Designing a nanobody against a HEPN domain-containing protein

An isoleucine stands on a helix of our target, a HEPN domain-containing protein, offering an oily side chain in a neighbourhood rich in charged residues. We follow a nanobody of 115 residues as it is mutated against this surface. Every structure and every verdict on binding here comes from computation, and none from experiment.

Target sequence: MKKLTEEWLRAAKDDLDVIEKILGEAHLSHITAFHAQQCIEKVFKAVYEEHGIESRKIHNLITLYGGIEDVLGQEMDLALLKTLDSLYIEARYPGELGLLPSGRPSLADAEKFSDYAKSVYEGVRTLLERR

Starting nanobody: QVQLVESGGGLVQAGGSLRLSCAASGFTGGIDAGYWYRQAPGKEREWVAAIFAHRNYIEYADSVKGRFTISRDNAKNTVYLQMNSLKPEDTAVYYCYVENDDDYWGQGTQVTVSA

Predicted starting complex, target first:
């Protein structure tokens, strides 16, 4: 495994570690979603790096998945990726109106995002470590 | 320089139709993902629809499903929103958000649906 690939996976693991510390906090569920999106993005970029595919400077998970679909070794849940992409956009643009974000994910949804990010991380880490 | 120009908004009676356009200029390589958001006065900005180049994946918010259709024209680097059976509740500023190598917001276009 390339050193830069390992760095991407370490950065993705850091996002999972943040989620673990905040997952029980309902008022932080949108931050959990943010870090779940970040974890998966970094995992996808690790695949780009290891396979020598030209990296893209984008955050959109569905678009990133499209560039590595053939080598990823697992089928992504497009509806869940779209939800994370939307929440990531909303987290970055919370309010030129001065309003606090509303419609935070439920704790159950935050757990679902956390579990999915972990599953993607572990599946890709195993894939990239094989000989 | 990348710019998004939204058009097609205006005043329409309930039950009417409008077609919004979001034309991207300065893009190279096309549109990877296109989104429509809307914001009514005093409310949070909300997602309306998304379209992705990958697998031509499309999704809608429940409030507009069956009435609105998102599409894109790669030759024109344009994302569209066909809005049918419009309701007063659809009154908002509609924003286009587009991704390729970077992300871009349009300036917004007003849609007003009178009873």
């Amino acid at each position: 495994m390339k050193k830069l690939t390992e760095e991407w996976l370490r950065a993705a693991k850091d996002d999972l570690d943040v989620i673990e510390k905040i997952l029980g906090e309902a008022h932080l569920s949108h931050i959990t979603a943010f870090h779940a999106q970040q974890c998966i993005e970094k995992v996808f970029k690790a695949v780009y790096e290891e396979h020598g595919i030209e990296s893209r400077k984008i955050h959109n998970l569905i678009t990133l998945y499209g560039g590595i679909e053939d080598v990823l070794g697992q089928e992504m849940d497009l509806a869940l990726l779209k939800t994370l992409d939307s929440l990531y956009i909303e987290a970055r643009y919370p309010g030129e109106l001065g309003l606090l974000p509303s419609g935070r994910p439920s704790l159950a949804d935050a757990e679902k995002f956390s579990d999915y990010a972990k599953s993607v991380y572990e599946g890709v880490r195993t894939l990239l470590e094989r000989r | 320089q990348v710019q998004l120009v939204e058009s097609g908004g205006g005043l329409v009676q309930a039950g009417g139709s409008l077609r919004l356009s979001c034309a991207a200029s300065g893009f190279t390589g096309g549109i990877d993902a296109g989104y429509w958001y809307r914001q009514a006065p005093g409310k949070e900005r909300e997602w309306v629809a998304a379209i992705f180049a990958h697998r031509n994946y499309i999704e809608y918010a429940d409030s507009v499903k069956g009435r609105f259709t998102i599409s894109r024209d790669n030759a024109k680097n344009t994302v569209y929103l066909q809005m049918n059976s419009l309701k007063p509740e659809d009154t908002a500023v509609y924003y286009c958000y587009v991704e390729n190598d970077d992300d871009y917001w349009g300036q917004g276009t007003q849609v007003t649906v009178s009873a």

Residues are numbered sequentially along each chain, without an antibody numbering scheme. That isoleucine is the target's I62, and in the starting model the binder's CDR2 loop surrounds it with F52, H54 and Y57. Nearby, the binder's R55 pairs with the target's E69 and E75. The binder's Y35, Y97 and W105 gather on the target's I89, while its D32 and D101 form salt bridges with the target's R56. Each round mutates the parent, meaning the best design so far, and is judged against it.

We begin in CDR2. What happens with F to V at position 52 together with H to Q at position 54?

Prediction: the variant is expected to be a far weaker binder, and the parent stays. In the parent, F52 lies against the target's N60, I62 and K82, and H54 against its I62, Y65 and G66. The variant cannot be placed reliably, so its contacts are unknown. Removing both rings plausibly uncovers I62, but we cannot divide the blame between the mutations.

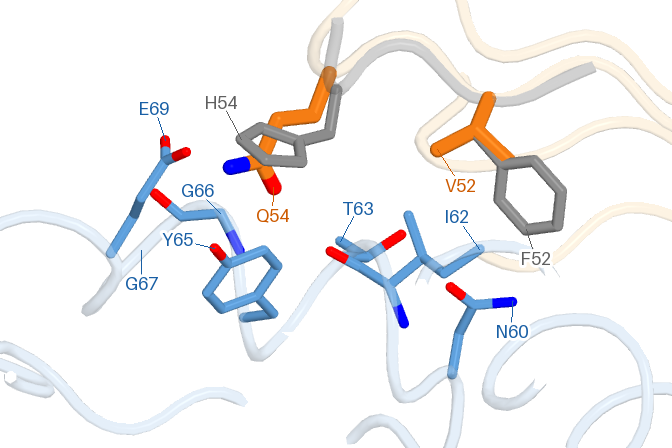
F to V at position 52 and H to Q at position 54, overlaid on the parent's pose near the target's N60, I62, Y65 and G66, with old side chains gray, new ones orange and target residues blue. Only one of the repeated predictions is pictured each time, with dashes for its possible hydrogen bonds; the discussion ignores those that don't recur across predictions.

What about Y to E at position 57, in the same loop?

Prediction: this mutation is predicted to be deleterious and is dropped. Y57 rests on the target's I62 and L78 and hydrogen bonds to the backbone of its A79. No trustworthy pose emerges with glutamate. A charged carboxylate is probably a poor substitute for a ring beside these hydrophobic side chains.

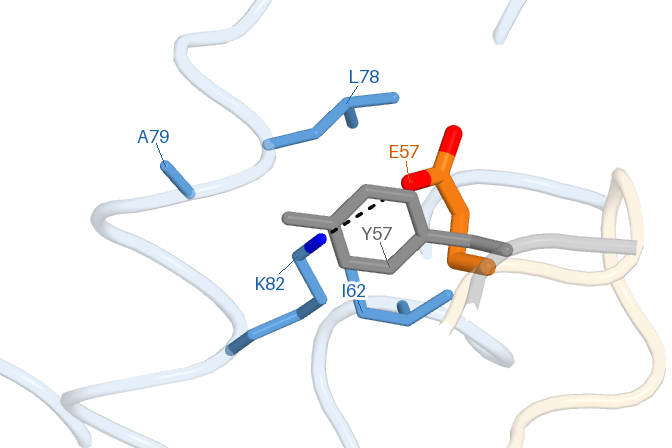
Y to E at position 57, with the target's I62, L78, A79 and K82.

Turning to CDR1, how does Y to V at position 35 fare?

Prediction: it comes out far behind in the prediction, so we keep the parent. Y35 hydrogen bonds to the target's N60 and leans on its I89, whereas the valine variant has no dependable placement. Valine is hydrophobic but short, and it may simply fail to span the gap to the target.

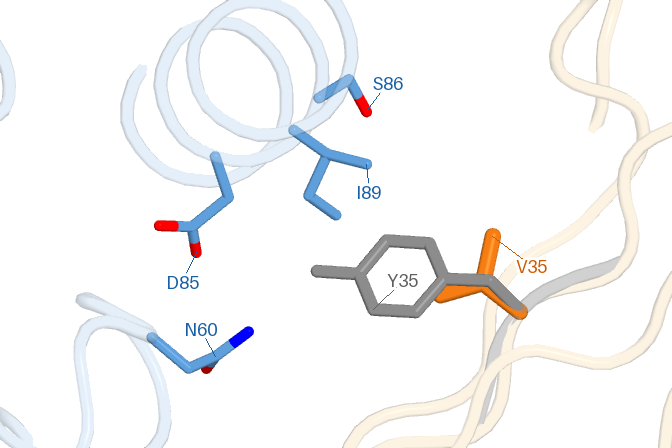
Y to V at position 35, overlaid on the parent's pose beside the target's N60, D85, S86 and I89.

Suppose we combine R to L at position 55, in CDR2, with Y to F at position 97, in CDR3. What follows?

Prediction: the pair is predicted to bind more weakly and is set aside. R55 forms salt bridges with the target's E69 and E75 and a hydrogen bond with its Y65. Leucine exchanges these for nonpolar contact with Y65, G66 and L78, while F97 touches the target's I89 just as tyrosine does. The binder's H54 also slips off I62, and its Y57 loses the bond to the A79 backbone. The lost charge pairing is a reasonable suspect, though neither mutation is tested alone.

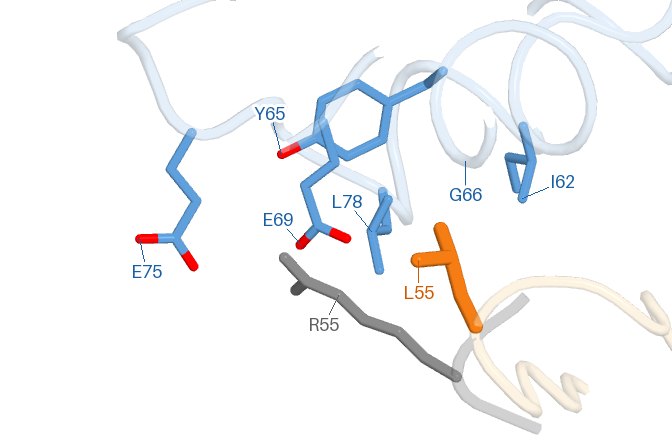
R to L at position 55, with the target's Y65, G66, E69, E75 and L78.

And if the only mutation is Y to H at position 97?

Prediction: the design is predicted to bind much more weakly, and the parent stands. Y97 sits against the target's I89, but with histidine the modelled complex is too uncertain to read. The smaller, more polar ring presumably makes a poorer partner for isoleucine.

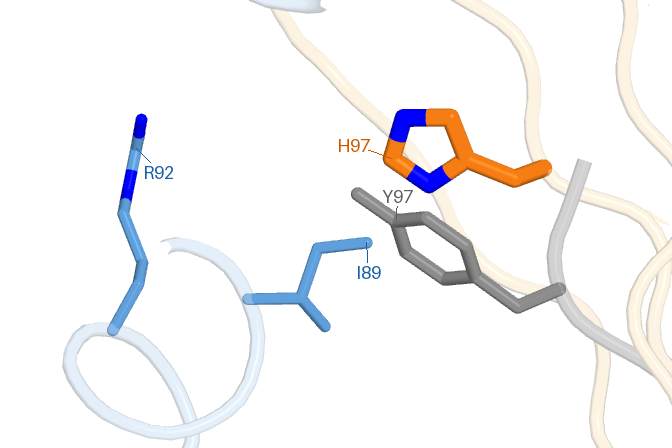
Y to H at position 97, near the target's I89 and R92.

What do we expect from R to M at position 55 along with D to Y at position 101, in CDR3?

Prediction: the combination is predicted to be strongly deleterious and is not kept. Both original residues form salt bridges, R55 with the target's E69 and E75, and D101 with its R56. Neither replacement carries a charge, and the variant finds no convincing pose. Losing charge pairs in separate loops could explain this, although the share of each is unknown.

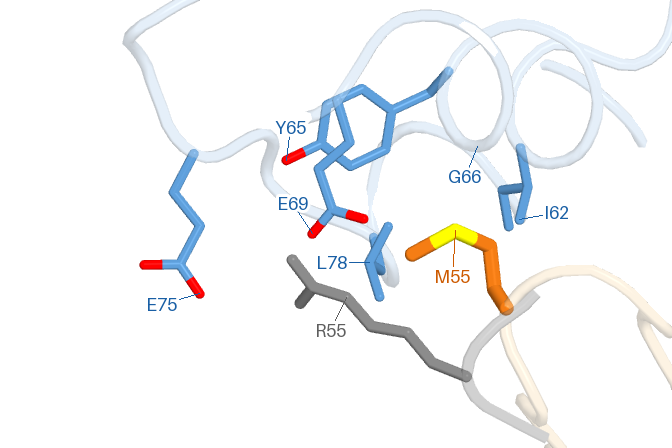
R to M at position 55, with the target's Y65, E69, E75 and L78.

Back in CDR2, what does H to F at position 54 do?

Prediction: the variant is predicted to bind more tightly and becomes the parent. Phenylalanine keeps histidine's contacts with the target's I62, Y65 and G66 and extends to its E69 and L78. A larger, less polar ring seems to suit this patch, where glycine's lack of a side chain leaves room against the helix. The gain comes even though the binder's R55 loses its hydrogen bond to Y65.

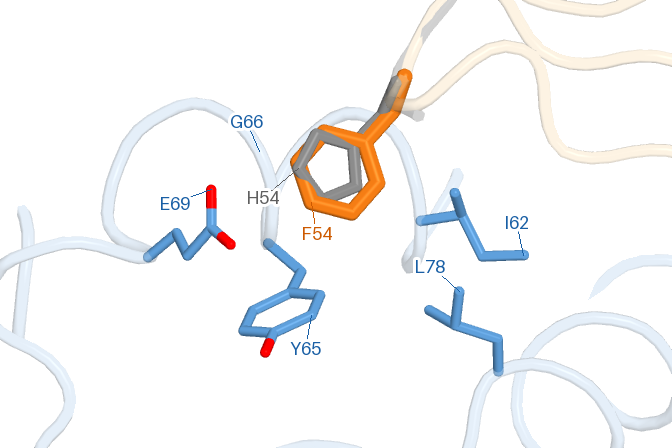
H to F at position 54, among the target's I62, Y65, G66, E69 and L78.

How does Y to W at position 35 compare with this parent?

Prediction: it comes out ahead in the prediction, and W35 is carried forward alongside F54. Tryptophan gives up tyrosine's hydrogen bond to the target's N60, stays on its I89 and spreads over its K82, D85 and S86. Broad coverage of this helix appears to be worth more than that bond. The valine result fits the same reading, since the predictions here improve with side-chain size.

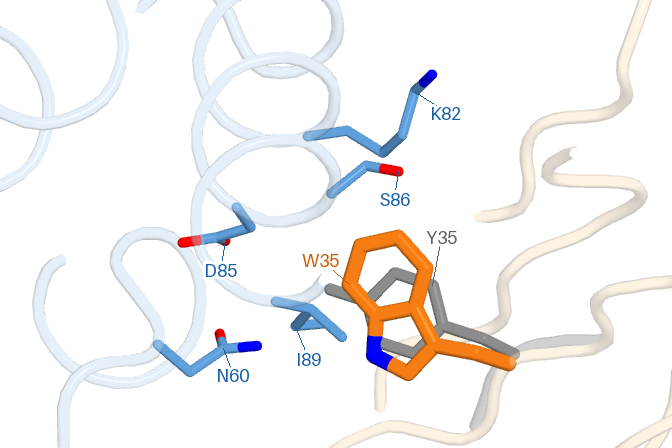
Y to W at position 35, with the target's N60, K82, D85, S86 and I89.

What follows from R to K at position 55?

Prediction: the mutation is predicted to be roughly neutral, so arginine stays. Lysine retains the salt bridge to the target's E69 but not the one to E75. In the framework, the binder's Q39 gains a hydrogen bond to the backbone of the target's G98 and its R45 meets the target's L99, while its E44 leaves the target's P101. A positive charge near E69 may be most of what this position needs.

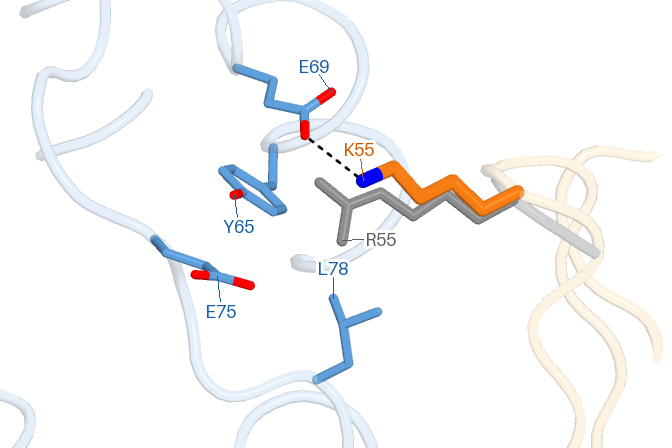
R to K at position 55, with the target's Y65, E69, E75 and L78.

Now take G to N at position 30, in CDR1, with D to G at position 103, in CDR3. Where does that leave us?

Prediction: this design is expected to be a stronger binder, and both mutations pass into the new parent. Position 30 has no lasting contact with the target before or after. The binder's D103 forms a salt bridge with the target's R92 and a hydrogen bond with its Y93, and glycine forfeits both. The binder's E44 also loses touch with the target's P101. The contacts do not explain the gain. Altered loop shape is a possibility, but neither mutation can claim the credit alone.

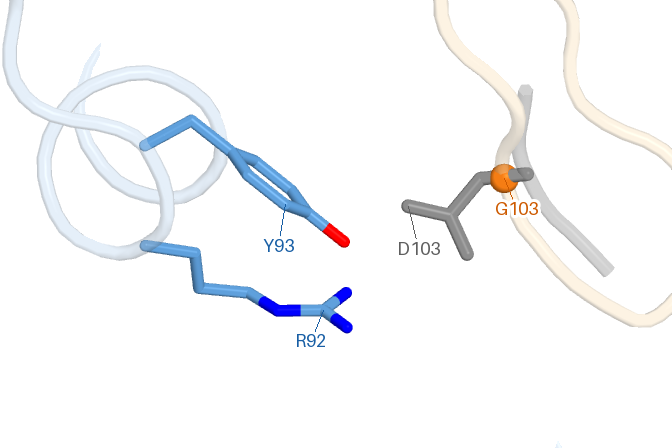
D to G at position 103, beside the target's R92 and Y93.

In this background, what is the effect of W to Y at position 35?

Prediction: the reversion is predicted to bind more weakly, so tryptophan remains. Tyrosine recovers the hydrogen bond to the target's N60 and keeps I89, but it lets go of K82, D85 and S86. The binder's A50 picks up contact with K82, apparently without making up the difference. The preference for the larger ring thus holds in both backgrounds.

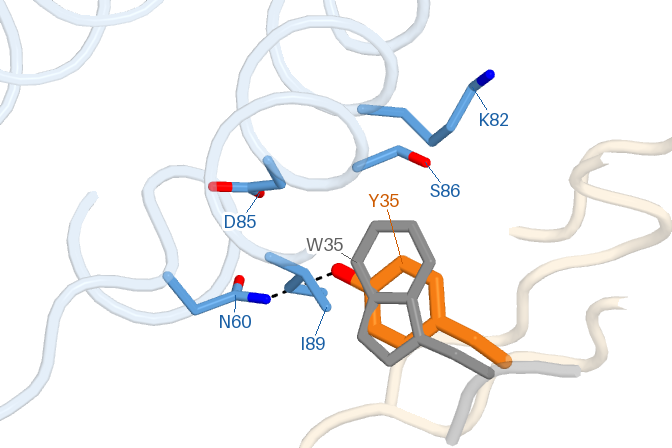
W to Y at position 35, with the target's N60, K82, D85, S86 and I89.

What about F to L at position 52?

Prediction: leucine comes out behind in the prediction and is discarded. In this parent F52 touches the target's I62 and K82, whereas leucine reaches only I62. The binder's Y57 now meets K82, but its F54 loses the target's L78 and its E59 loses the target's A79. The ring probably both bridges the two helices and helps position its neighbours, which would also fit the earlier variant containing valine.

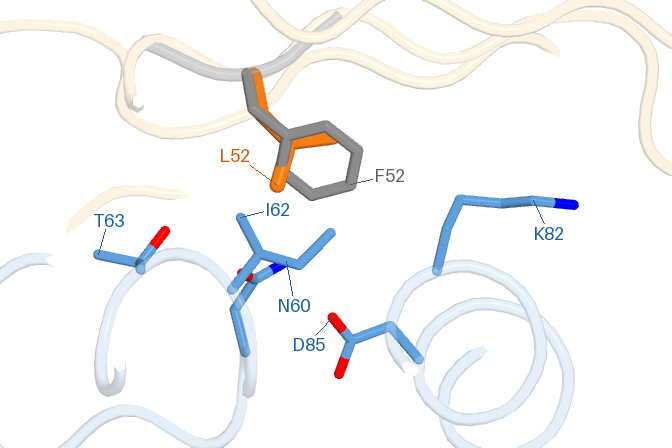
F to L at position 52, near the target's N60, I62, K82 and D85.

How does the design respond to Y to S at position 57?

Prediction: it is expected to be a much weaker binder, and the parent is unchanged. Serine hydrogen bonds to the target's K82 but abandons tyrosine's contacts with I62, L78 and the A79 backbone. Farther away, the binder's W35 shifts from the target's K82 and D85 toward its N60 and S86, and the binder's Y37 switches its hydrogen bond to the S86 backbone. A small polar group seems unable to fill the ring's place, letting the interface rearrange.

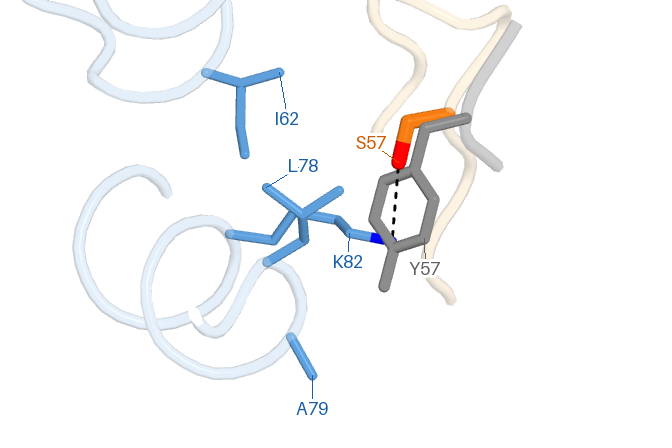
Y to S at position 57, with the target's I62, L78, A79 and K82.

With N30 and G103 in the parent, what does R to K at position 55 do?

Prediction: binding is predicted to be about the same, and we keep R55. Lysine again pairs with the target's E69 and gives up E75, this time with no shifts elsewhere. That supports the inference that the bridge to E75 adds little.

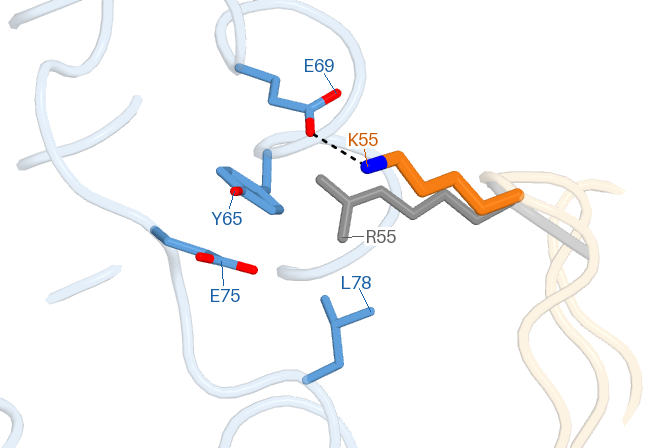
R to K at position 55 in the parent carrying N30 and G103, with the target's Y65, E69, E75 and L78.

What happens with Y to P at position 57?

Prediction: proline is predicted to be strongly deleterious and is not retained. It touches the target's K82 in place of I62, L78 and A79. The binder's F52 and R55 gain contact with the target's D85 and L78, respectively, but its W35 loses K82, its Y37 loses the bond to S86, and its E44 leaves S102. Proline may distort the loop, yet the simpler reading, which also covers glutamate and serine, is that this spot needs tyrosine's reach and ring.

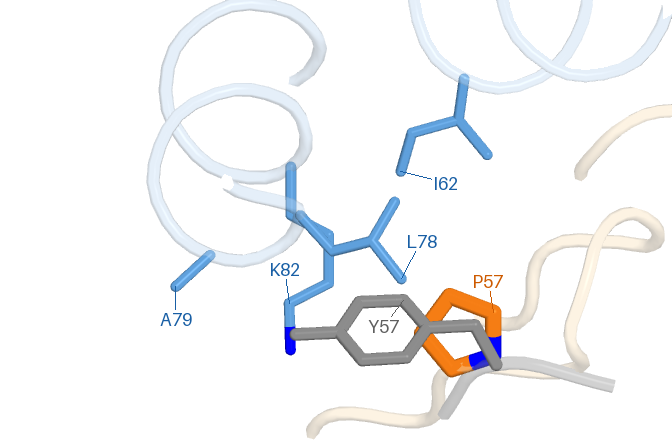
Y to P at position 57, with the target's I62, L78, A79 and K82.

And how does D to N at position 32, in CDR1, turn out?

Prediction: it draws level in the prediction, so the parent keeps D32. Asparagine stays against the target's T63 but cannot form aspartate's salt bridge with its R56. Meanwhile the binder's R45 gains a hydrogen bond to the target's E90 backbone and contact with its Y93, and the binder's D101 meets the target's I58. These gains may offset the loss, or D101 may be partner enough for R56.

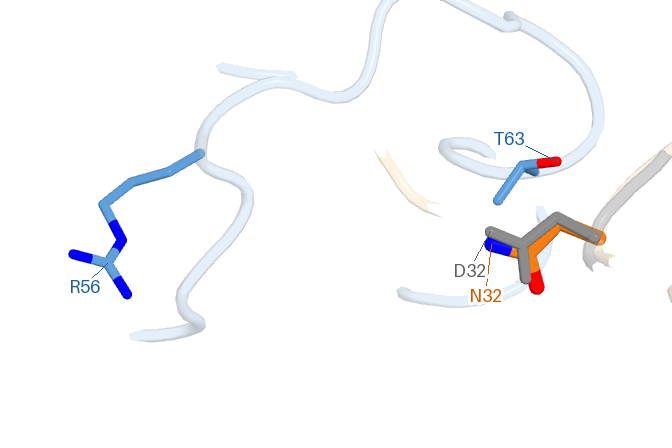
D to N at position 32, beside the target's R56 and T63.

The best design overall carries G to N at position 30, Y to W at position 35, H to F at position 54 and D to G at position 103. It is predicted to bind far more tightly than the starting nanobody, and its interface is modelled with confidence.

Final nanobody: QVQLVESGGGLVQAGGSLRLSCAASGFTGNIDAGWWYRQAPGKEREWVAAIFAFRNYIEYADSVKGRFTISRDNAKNTVYLQMNSLKPEDTAVYYCYVENDDGYWGQGTQVTVSA

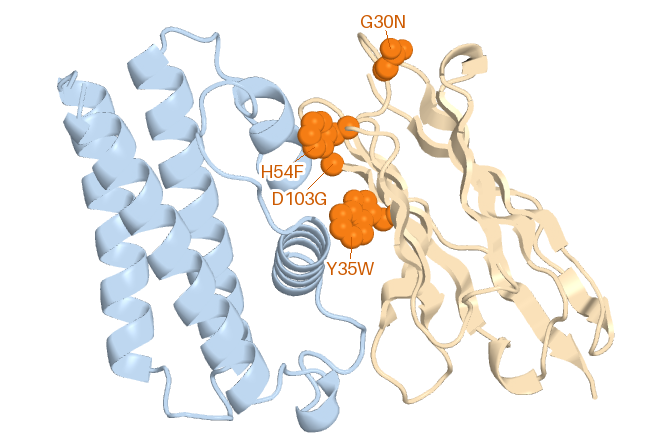
The whole final complex, with the target pale blue, the binder pale orange and the side chains that differ from the start as orange spheres.

So what does this target want from a binder? Above all, the predictions favor large aromatic side chains against its helices. Around the target's I62 and L78, that means F52, F54 and Y57 on the binder, with the tyrosine also bonding to the A79 backbone. Along the target's K82 to I89 they favor W35, with Y97 joining it on I89. The binder's W47 and W105 add aromatic contact, and its Y37, E44, E59 and E99 add polar links, although none of these is tested by mutation.

Around this core, the predictions favor a positive charge at binder position 55, either arginine or lysine, facing the target's E69. The binder's D101 is worth keeping opposite the target's R56, though its role is never isolated. Other salt bridges look dispensable, since position 32 tolerates asparagine and the design improves with G103 when N30 accompanies it. The changes to avoid, by these predictions, are smaller side chains at binder positions 35 and 52, histidine at 97, and glutamate, serine or proline in place of the tyrosine at 57.